# Reading the interface of a minibinder for MSS4

The target is MSS4, a guanine nucleotide exchange factor, here from a protostome. Its site combines hydrophobic side chains on helix and strand with polar and charged neighbours.

Target sequence: MTSELSLTHEQLVEDGRNKTKLFCERCNSTVLLPNKAVYCEVEFFLPHMKKKTDGTSDTGETIRKYWKVEDMFEFENLGFTNTVETIKYLICADCEIGPIGWHDINDKKAFYIALERVKHAD

Starting binder, 74 residues: SPSKREQLALIEKARSLVWKAYYEESKDPALLSEISATIARMRAVYKRDEDEEFLKSIEAMARVFRAVLFKLAQ

Co-folded model of the target and the binder:
Amino acid sequence: MTSELSLTHEQLVEDGRNKTKLFCERCNSTVLLPNKAVYCEVEFFLPHMKKKTDGTSDTGETIRKYWKVEDMFEFENLGFTNTVETIKYLICADCEIGPIGWHDINDKKAFYIALERVKHAD
Amino acid sequence: SPSKREQLALIEKARSLVWKAYYEESKDPALLSEISATIARMRAVYKRDEDEEFLKSIEAMARVFRAVLFKLAQ
């Protein structure tokens, strides 16, 4: 599976927004159309990716590069976990692999998709 | 226009109800039934008006609602 970390900022960001569509790395379902998210950097610990049926990983990594979407209805495909403390983890609704991102229920206009956990293509 | 105001009101209602279901994480049959009925009403209005931007809104609501229902079934 190709990591989107190999693509440059210029290939991914235009006018602060996602230049390309975002896809699920596993099933290739469309997650987001172009120009729907704002690039931002915020450090957040994400558990390692697993199928939802396998539960949430106890280990993970702190990821800094995110696509911020301000309205959950902008996603073409969005799944989510039960809330843990104040966080819902975001997953692919079609194949249930994730977390691909996170949402703090106290920050209703901020849905974060990790750049390195989705595929960028047109 | 009165038709566009009706469309926007239905969108606002559907969004509010879907957000509530998203955050409550409950299987409240009354809430889920009201969301279904609102989306069904939006589809009926689309058949009347054939407004493609309104259809896009309906599809977005339906996608999120399906994710909520799928989550609740697990």

Binder helices 1 and 3 lie against target Met72, Phe73 and Phe80, with target Asp71, Glu76 and Lys88 offering salt bridges. All structures and binding outcomes here are computed predictions, not measurements.

Each variant is made from the reference, the best design so far, and compared with it. The starting binder is the first reference.

## Around the target's Phe73 and Glu76

What does R15M/Y22D do to predicted affinity for MSS4?

Result: It reduces it sharply. In the reference, binder Arg15 pairs with target Asp71 and rests on Phe73, while binder Tyr22 lies against target Met72, Phe80, Lys88 and His103. The variant has no reliable modelled placement. Losing either the charge pair or the ring could be responsible.

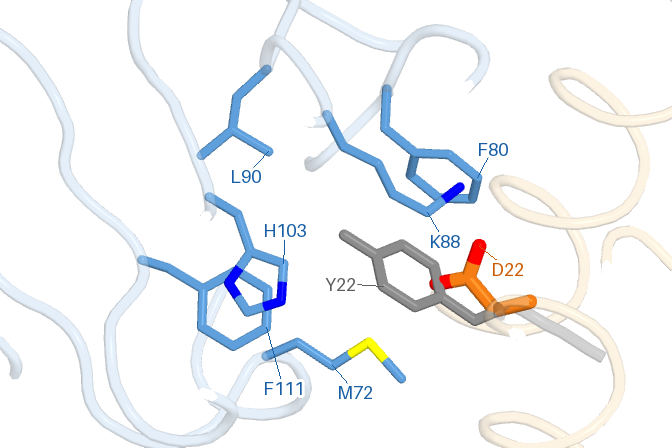
Y22D is laid onto the reference pose near target Met72, Phe80 and Lys88, with the old side chain gray, the new one orange and target residues blue. Only one of the repeated predictions is pictured each time, with dashes for its possible hydrogen bonds; the text goes by what most predictions agree on, which may be fewer bonds.

Consider R63E. Does it raise, lower or preserve predicted binding?

Result: It lowers it greatly. Binder Arg63, on helix 3, forms a salt bridge with target Glu76 and hydrogen bonds to the backbone of Phe75 and Glu76. Glutamate cannot donate those bonds and probably repels Glu76, although the variant's pose is too uncertain to confirm this.

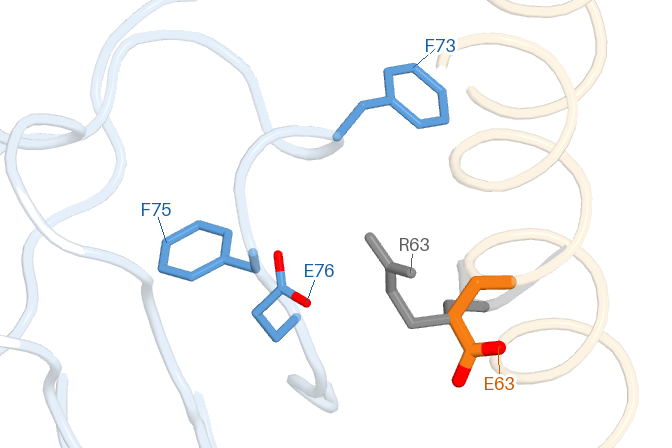
R63E is shown with target Phe73, Phe75 and Glu76.

Would swapping the reference for the R63I variant improve predicted binding?

Result: No, it is a lateral change. Binder Ile63 still touches target Glu76 but makes none of arginine's polar bonds, and binder Phe70 loses contact with target Glu96. Those bonds appear dispensable, which suggests that glutamate's problem here is its negative charge.

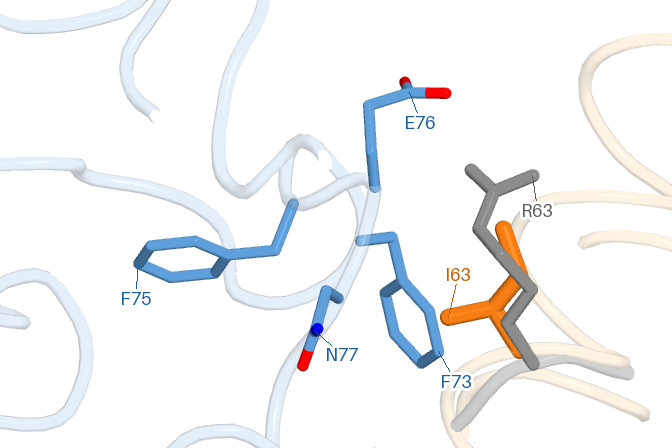
R63I is shown with target Phe75, Glu76 and Asn77.

What does M61N/Q74D do to expected affinity?

Result: It reduces it severely. Binder Met61 ordinarily rests on target Phe73, and the binder's terminal Gln74 hydrogen bonds to target Lys52. No dependable complex emerges for the variant. Polar asparagine may suit Phe73 poorly, but its effect cannot be separated from that of Q74D.

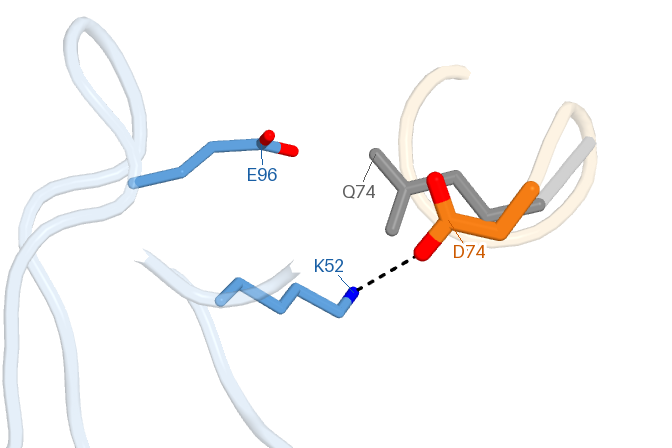
Q74D is shown with target Lys52 and Glu96.

Consider R63F/Q74F. Does modelled binding rise, fall or hold?

Result: It falls a long way. Phenylalanine side chains cannot reproduce the bonds from binder Arg63 to target Glu76 or from binder Gln74 to target Lys52. Since isoleucine is tolerated at 63, ring bulk or the change at 74 may be the cause, but there is no trustworthy pose to check.

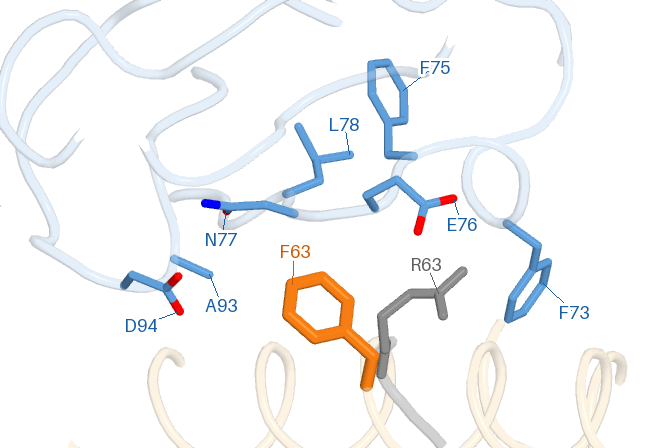
R63F is shown with target Phe75, Glu76 and Leu78.

## Along the target's Met72 and Phe80

Would replacing the reference with V68A/K71Q improve predicted binding?

Result: No, it is a setback. Binder Val68 only grazes target Phe80. Binder Lys71 lies along target Phe80, Thr81 and Asn82, hydrogen bonding to the last, and sits near the like charge of target Lys52. The variant's placement is uncertain, so neither substitution can be singled out.

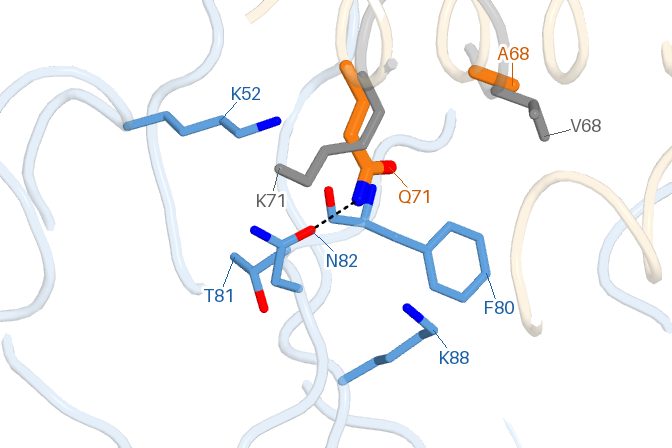
V68A/K71Q is shown with target Lys52, Phe80, Thr81 and Asn82.

What does Y22K do to computed affinity?

Result: It reduces it sharply. Binder Tyr22 presents a broad ring to target Met72, Phe80, Lys88 and His103. The variant yields no reliable pose, but a slender lysine probably fills this space poorly and brings positive charge close to Lys88.

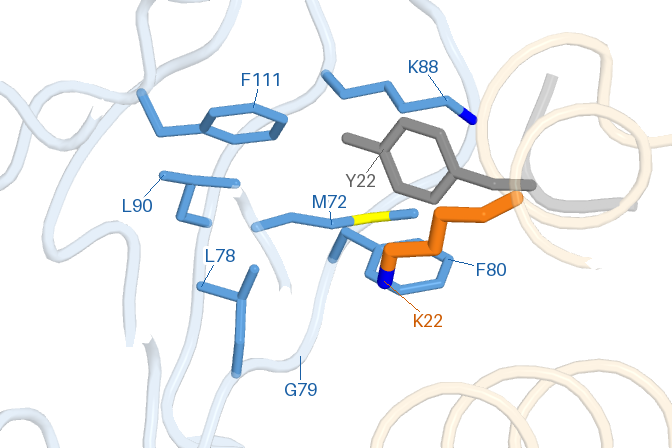
Y22K is laid onto the reference pose near target Met72, Phe80 and Lys88.

Consider V64Y/Q74Y. Does it raise, lower or preserve predicted binding?

Result: It lowers it greatly. Binder Val64 sits against target Met72 and Phe73, where tyrosine may be too large. That remains an inference, because the variant cannot be placed with confidence and also replaces binder Gln74, the partner of target Lys52.

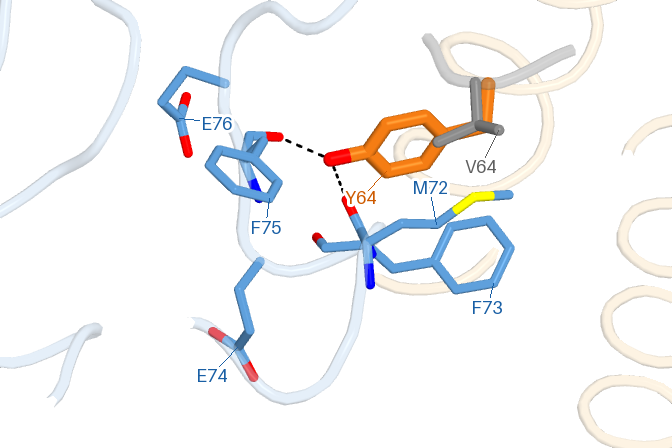
V64Y is shown with target Met72, Phe73 and Phe75.

Would the Y22E variant be expected to bind better than the reference?

Result: No, it is a large setback. Glutamate might in principle pair with target Lys88, but no convincing complex appears. With both charges faring badly at binder position 22, the likely common cause is loss of the ring against target Met72 and Phe80.

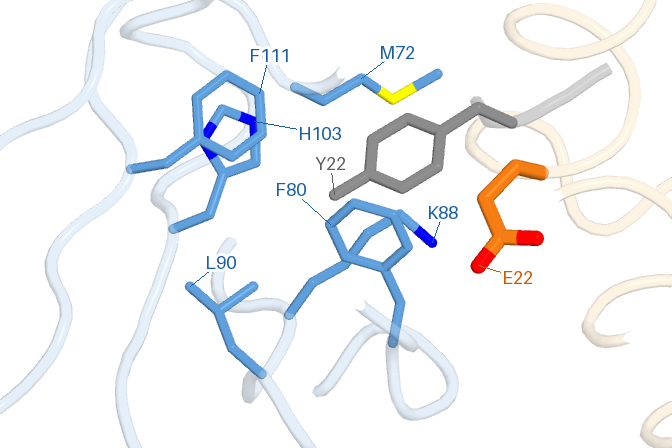
Y22E is shown with target Met72, Phe80, Lys88 and His103.

## The contact face of helix 3

What does K4E/M61I do to predicted affinity?

Result: It raises it greatly, and this variant becomes the reference. Binder Ile61 contacts target Phe73, as methionine does, while binder position 4 has no persistent target contact in either form. A less flexible isoleucine may fit better, or glutamate may stabilize the start of helix 1. The contacts do not settle which matters.

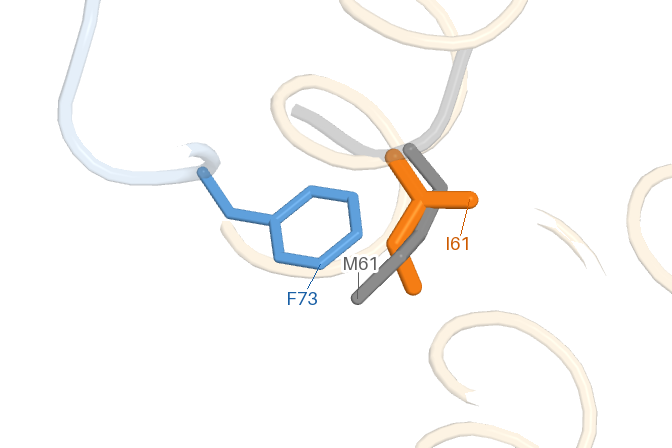
M61I is shown with target Phe73.

Consider K71M. Does modelled binding rise, fall or hold?

Result: It rises substantially, and K71M is carried forward. Binder Lys71 touches target Phe80 and Thr81 and hydrogen bonds to Asn82. Methionine lies against all three and makes a backbone hydrogen bond with Asn82. Its nonpolar chain plausibly suits Phe80 better, even though binder Phe70 and Gln74 lose their contacts with target Glu96.

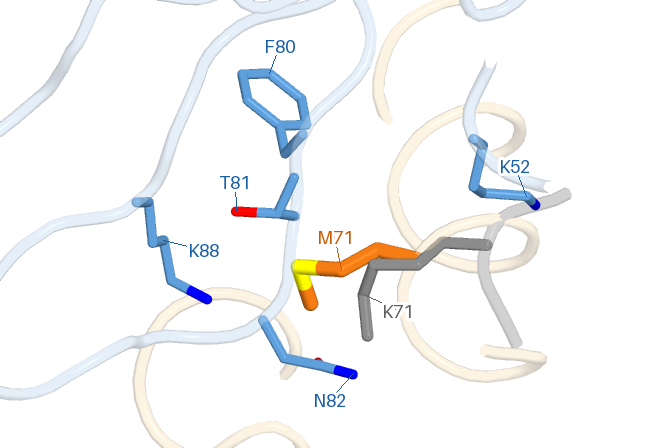
K71M is shown with target Phe80, Thr81 and Asn82.

Would swapping the reference for V64L improve predicted binding?

Result: No, it is a major setback. Binder Leu64 keeps valine's contacts with target Met72 and Phe73 and also reaches Phe80, while binder Arg63 loses its bond to the target Phe75 backbone. R63I gives up that bond harmlessly, so its loss here may simply signal crowding. An added contact need not mean a better fit.

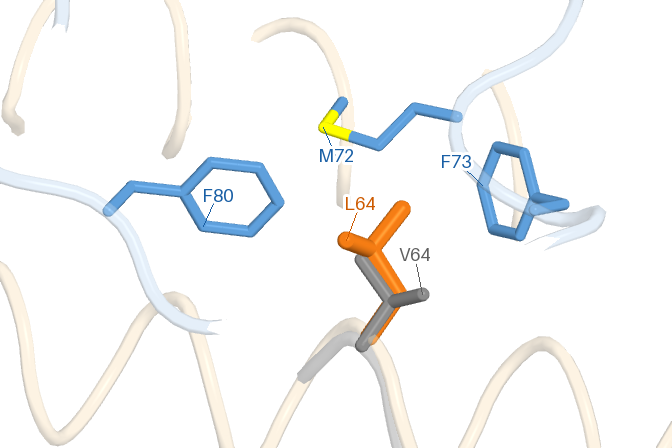
V64L is shown with target Met72, Phe73 and Phe80.

What does R15M/V64K do to expected affinity?

Result: It reduces it steeply. Binder Met15 stays on target Phe73 but lacks the salt bridge to Asp71. Binder Lys64 lies against target Met72, Phe73 and Phe75 and bonds to the Phe75 backbone, which binder Arg63 releases. A long, charged chain among hydrophobic residues is probably costly, though either substitution could contribute.

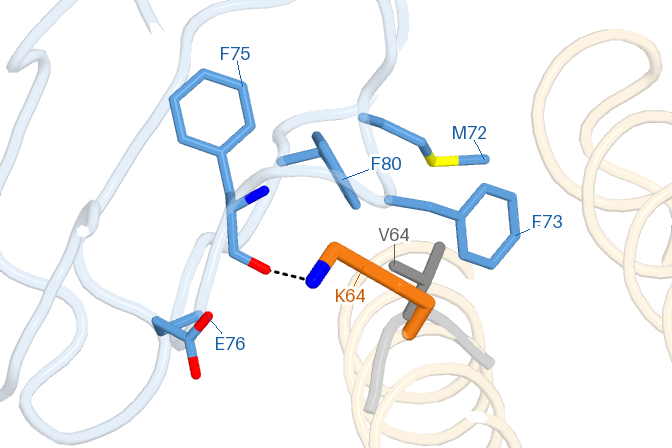
V64K is shown with target Met72, Phe73 and Phe75.

## Across both binder helices

Consider W19E/F70K. Does it raise, lower or preserve predicted binding?

Result: It raises it, and both substitutions join the reference. Binder Trp19 touches target Met72, Phe73 and Phe111, whereas Glu19 keeps only Phe73, and binder Tyr22 now reaches Phe111. Binder Phe70 merely brushes target Lys52 and Glu96, whereas Lys70 hydrogen bonds to the target Ala93 backbone. The new contacts may outweigh the lost ones, but neither substitution is tested alone.

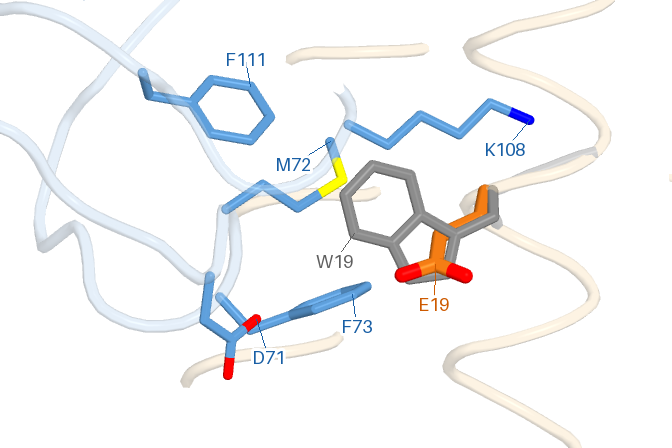
W19E is shown with target Met72, Phe73 and Phe111.

Would R15K/Y22R be expected to improve on the reference?

Result: No, it is a large setback. Binder Lys15 preserves the contacts with target Asp71 and Phe73. Binder Arg22 still touches target Met72, Phe80 and Phe111, but leaves Lys88 and hydrogen bonds to His103. Binder Tyr23 loses its own bond to His103, and binder Met71 leaves target Asn82. Given the other variants at 22, the missing ring is the likelier cause.

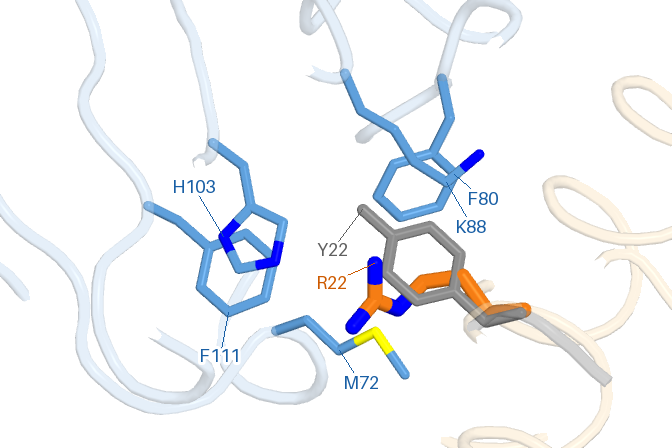
Y22R is shown with target Met72, Phe80, Lys88 and His103.

What does A67V do to computed affinity?

Result: It leaves it about the same, so alanine stays. Both side chains at binder position 67 rest on target Phe80. There seems to be room for two more methyl groups, but little to gain from them.

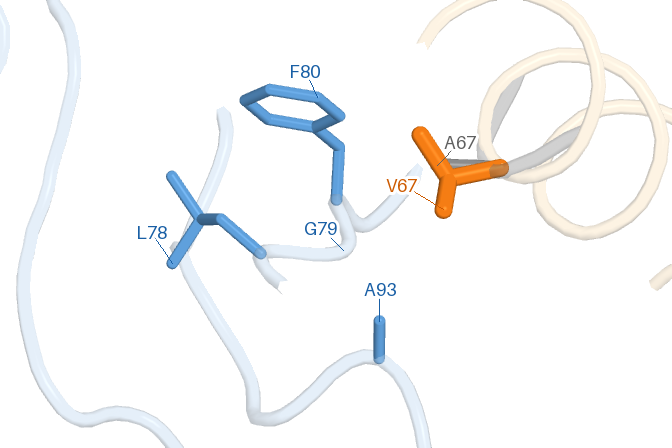
A67V is shown with target Leu78, Gly79, Phe80 and Ala93.

Consider A67T/M71R. Does predicted binding rise, fall or hold?

Result: It roughly holds, and the reference stands. Binder Thr67 only skims target Phe80 and its neighbours. Binder Arg71 keeps target Phe80 and Thr81, trading contact with Asn82 for a bond to the Phe80 backbone. Elsewhere, binder Glu19 and Tyr23 gain contacts while Tyr22 and Gln74 lose some. These shifts may cancel, and positive charge at 71 appears tolerable in this pairing.

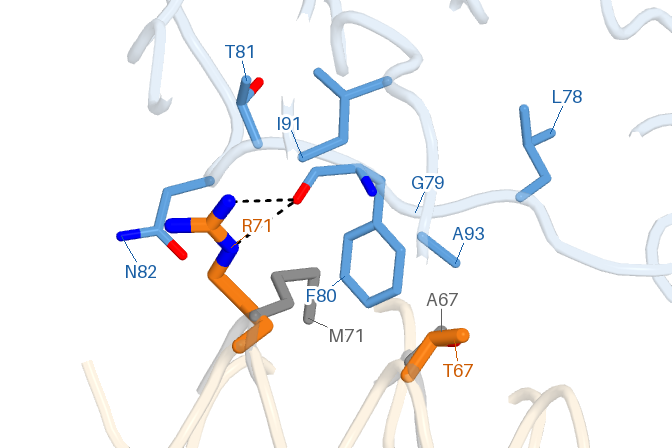
A67T/M71R is shown with target Phe80, Thr81, Asn82 and Ala93.

Would swapping the reference for V18I improve modelled binding?

Result: No, it is a lateral change, and valine stays. Either residue at binder position 18 contacts target Phe73, and isoleucine's extra carbon finds no new partner.

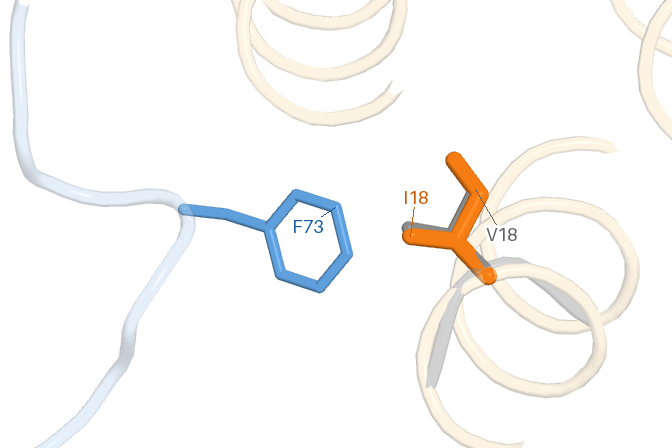
V18I is shown with target Phe73.

## The whole interface

The best design carries K4E/W19E/M61I/F70K/K71M and is predicted to bind far better than the start, with a confidently modelled interface.

Final binder: SPSEREQLALIEKARSLVEKAYYEESKDPALLSEISATIARMRAVYKRDEDEEFLKSIEAIARVFRAVLKMLAQ

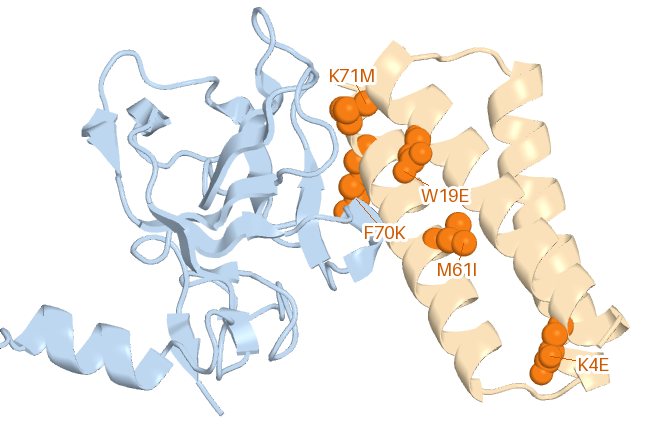
The final complex shows the target in pale blue and the binder in pale orange, with side chains that differ from the start as orange spheres.

The predictions favor a binder that fits closely over target Met72, Phe73 and Phe80. The clearest preferences are aromatic Tyr22, compact Val64 and methionine over lysine at binder position 71. Binder Ile61 on target Phe73 and binder Lys70 at the target Ala93 backbone also belong to favored variants, though only alongside Glu4 and Glu19 respectively.

Around that core, binder Arg15, Tyr23, Glu25 and Arg63 make polar contacts with target Asp71, His103, Lys88 and Glu76 respectively. Position 63 also accepts isoleucine, and positions 18 and 67 accept slightly larger hydrophobic residues. The predictions argue against a charged replacement for Tyr22, a larger side chain at 64, and glutamate at 63 facing the target's Glu76.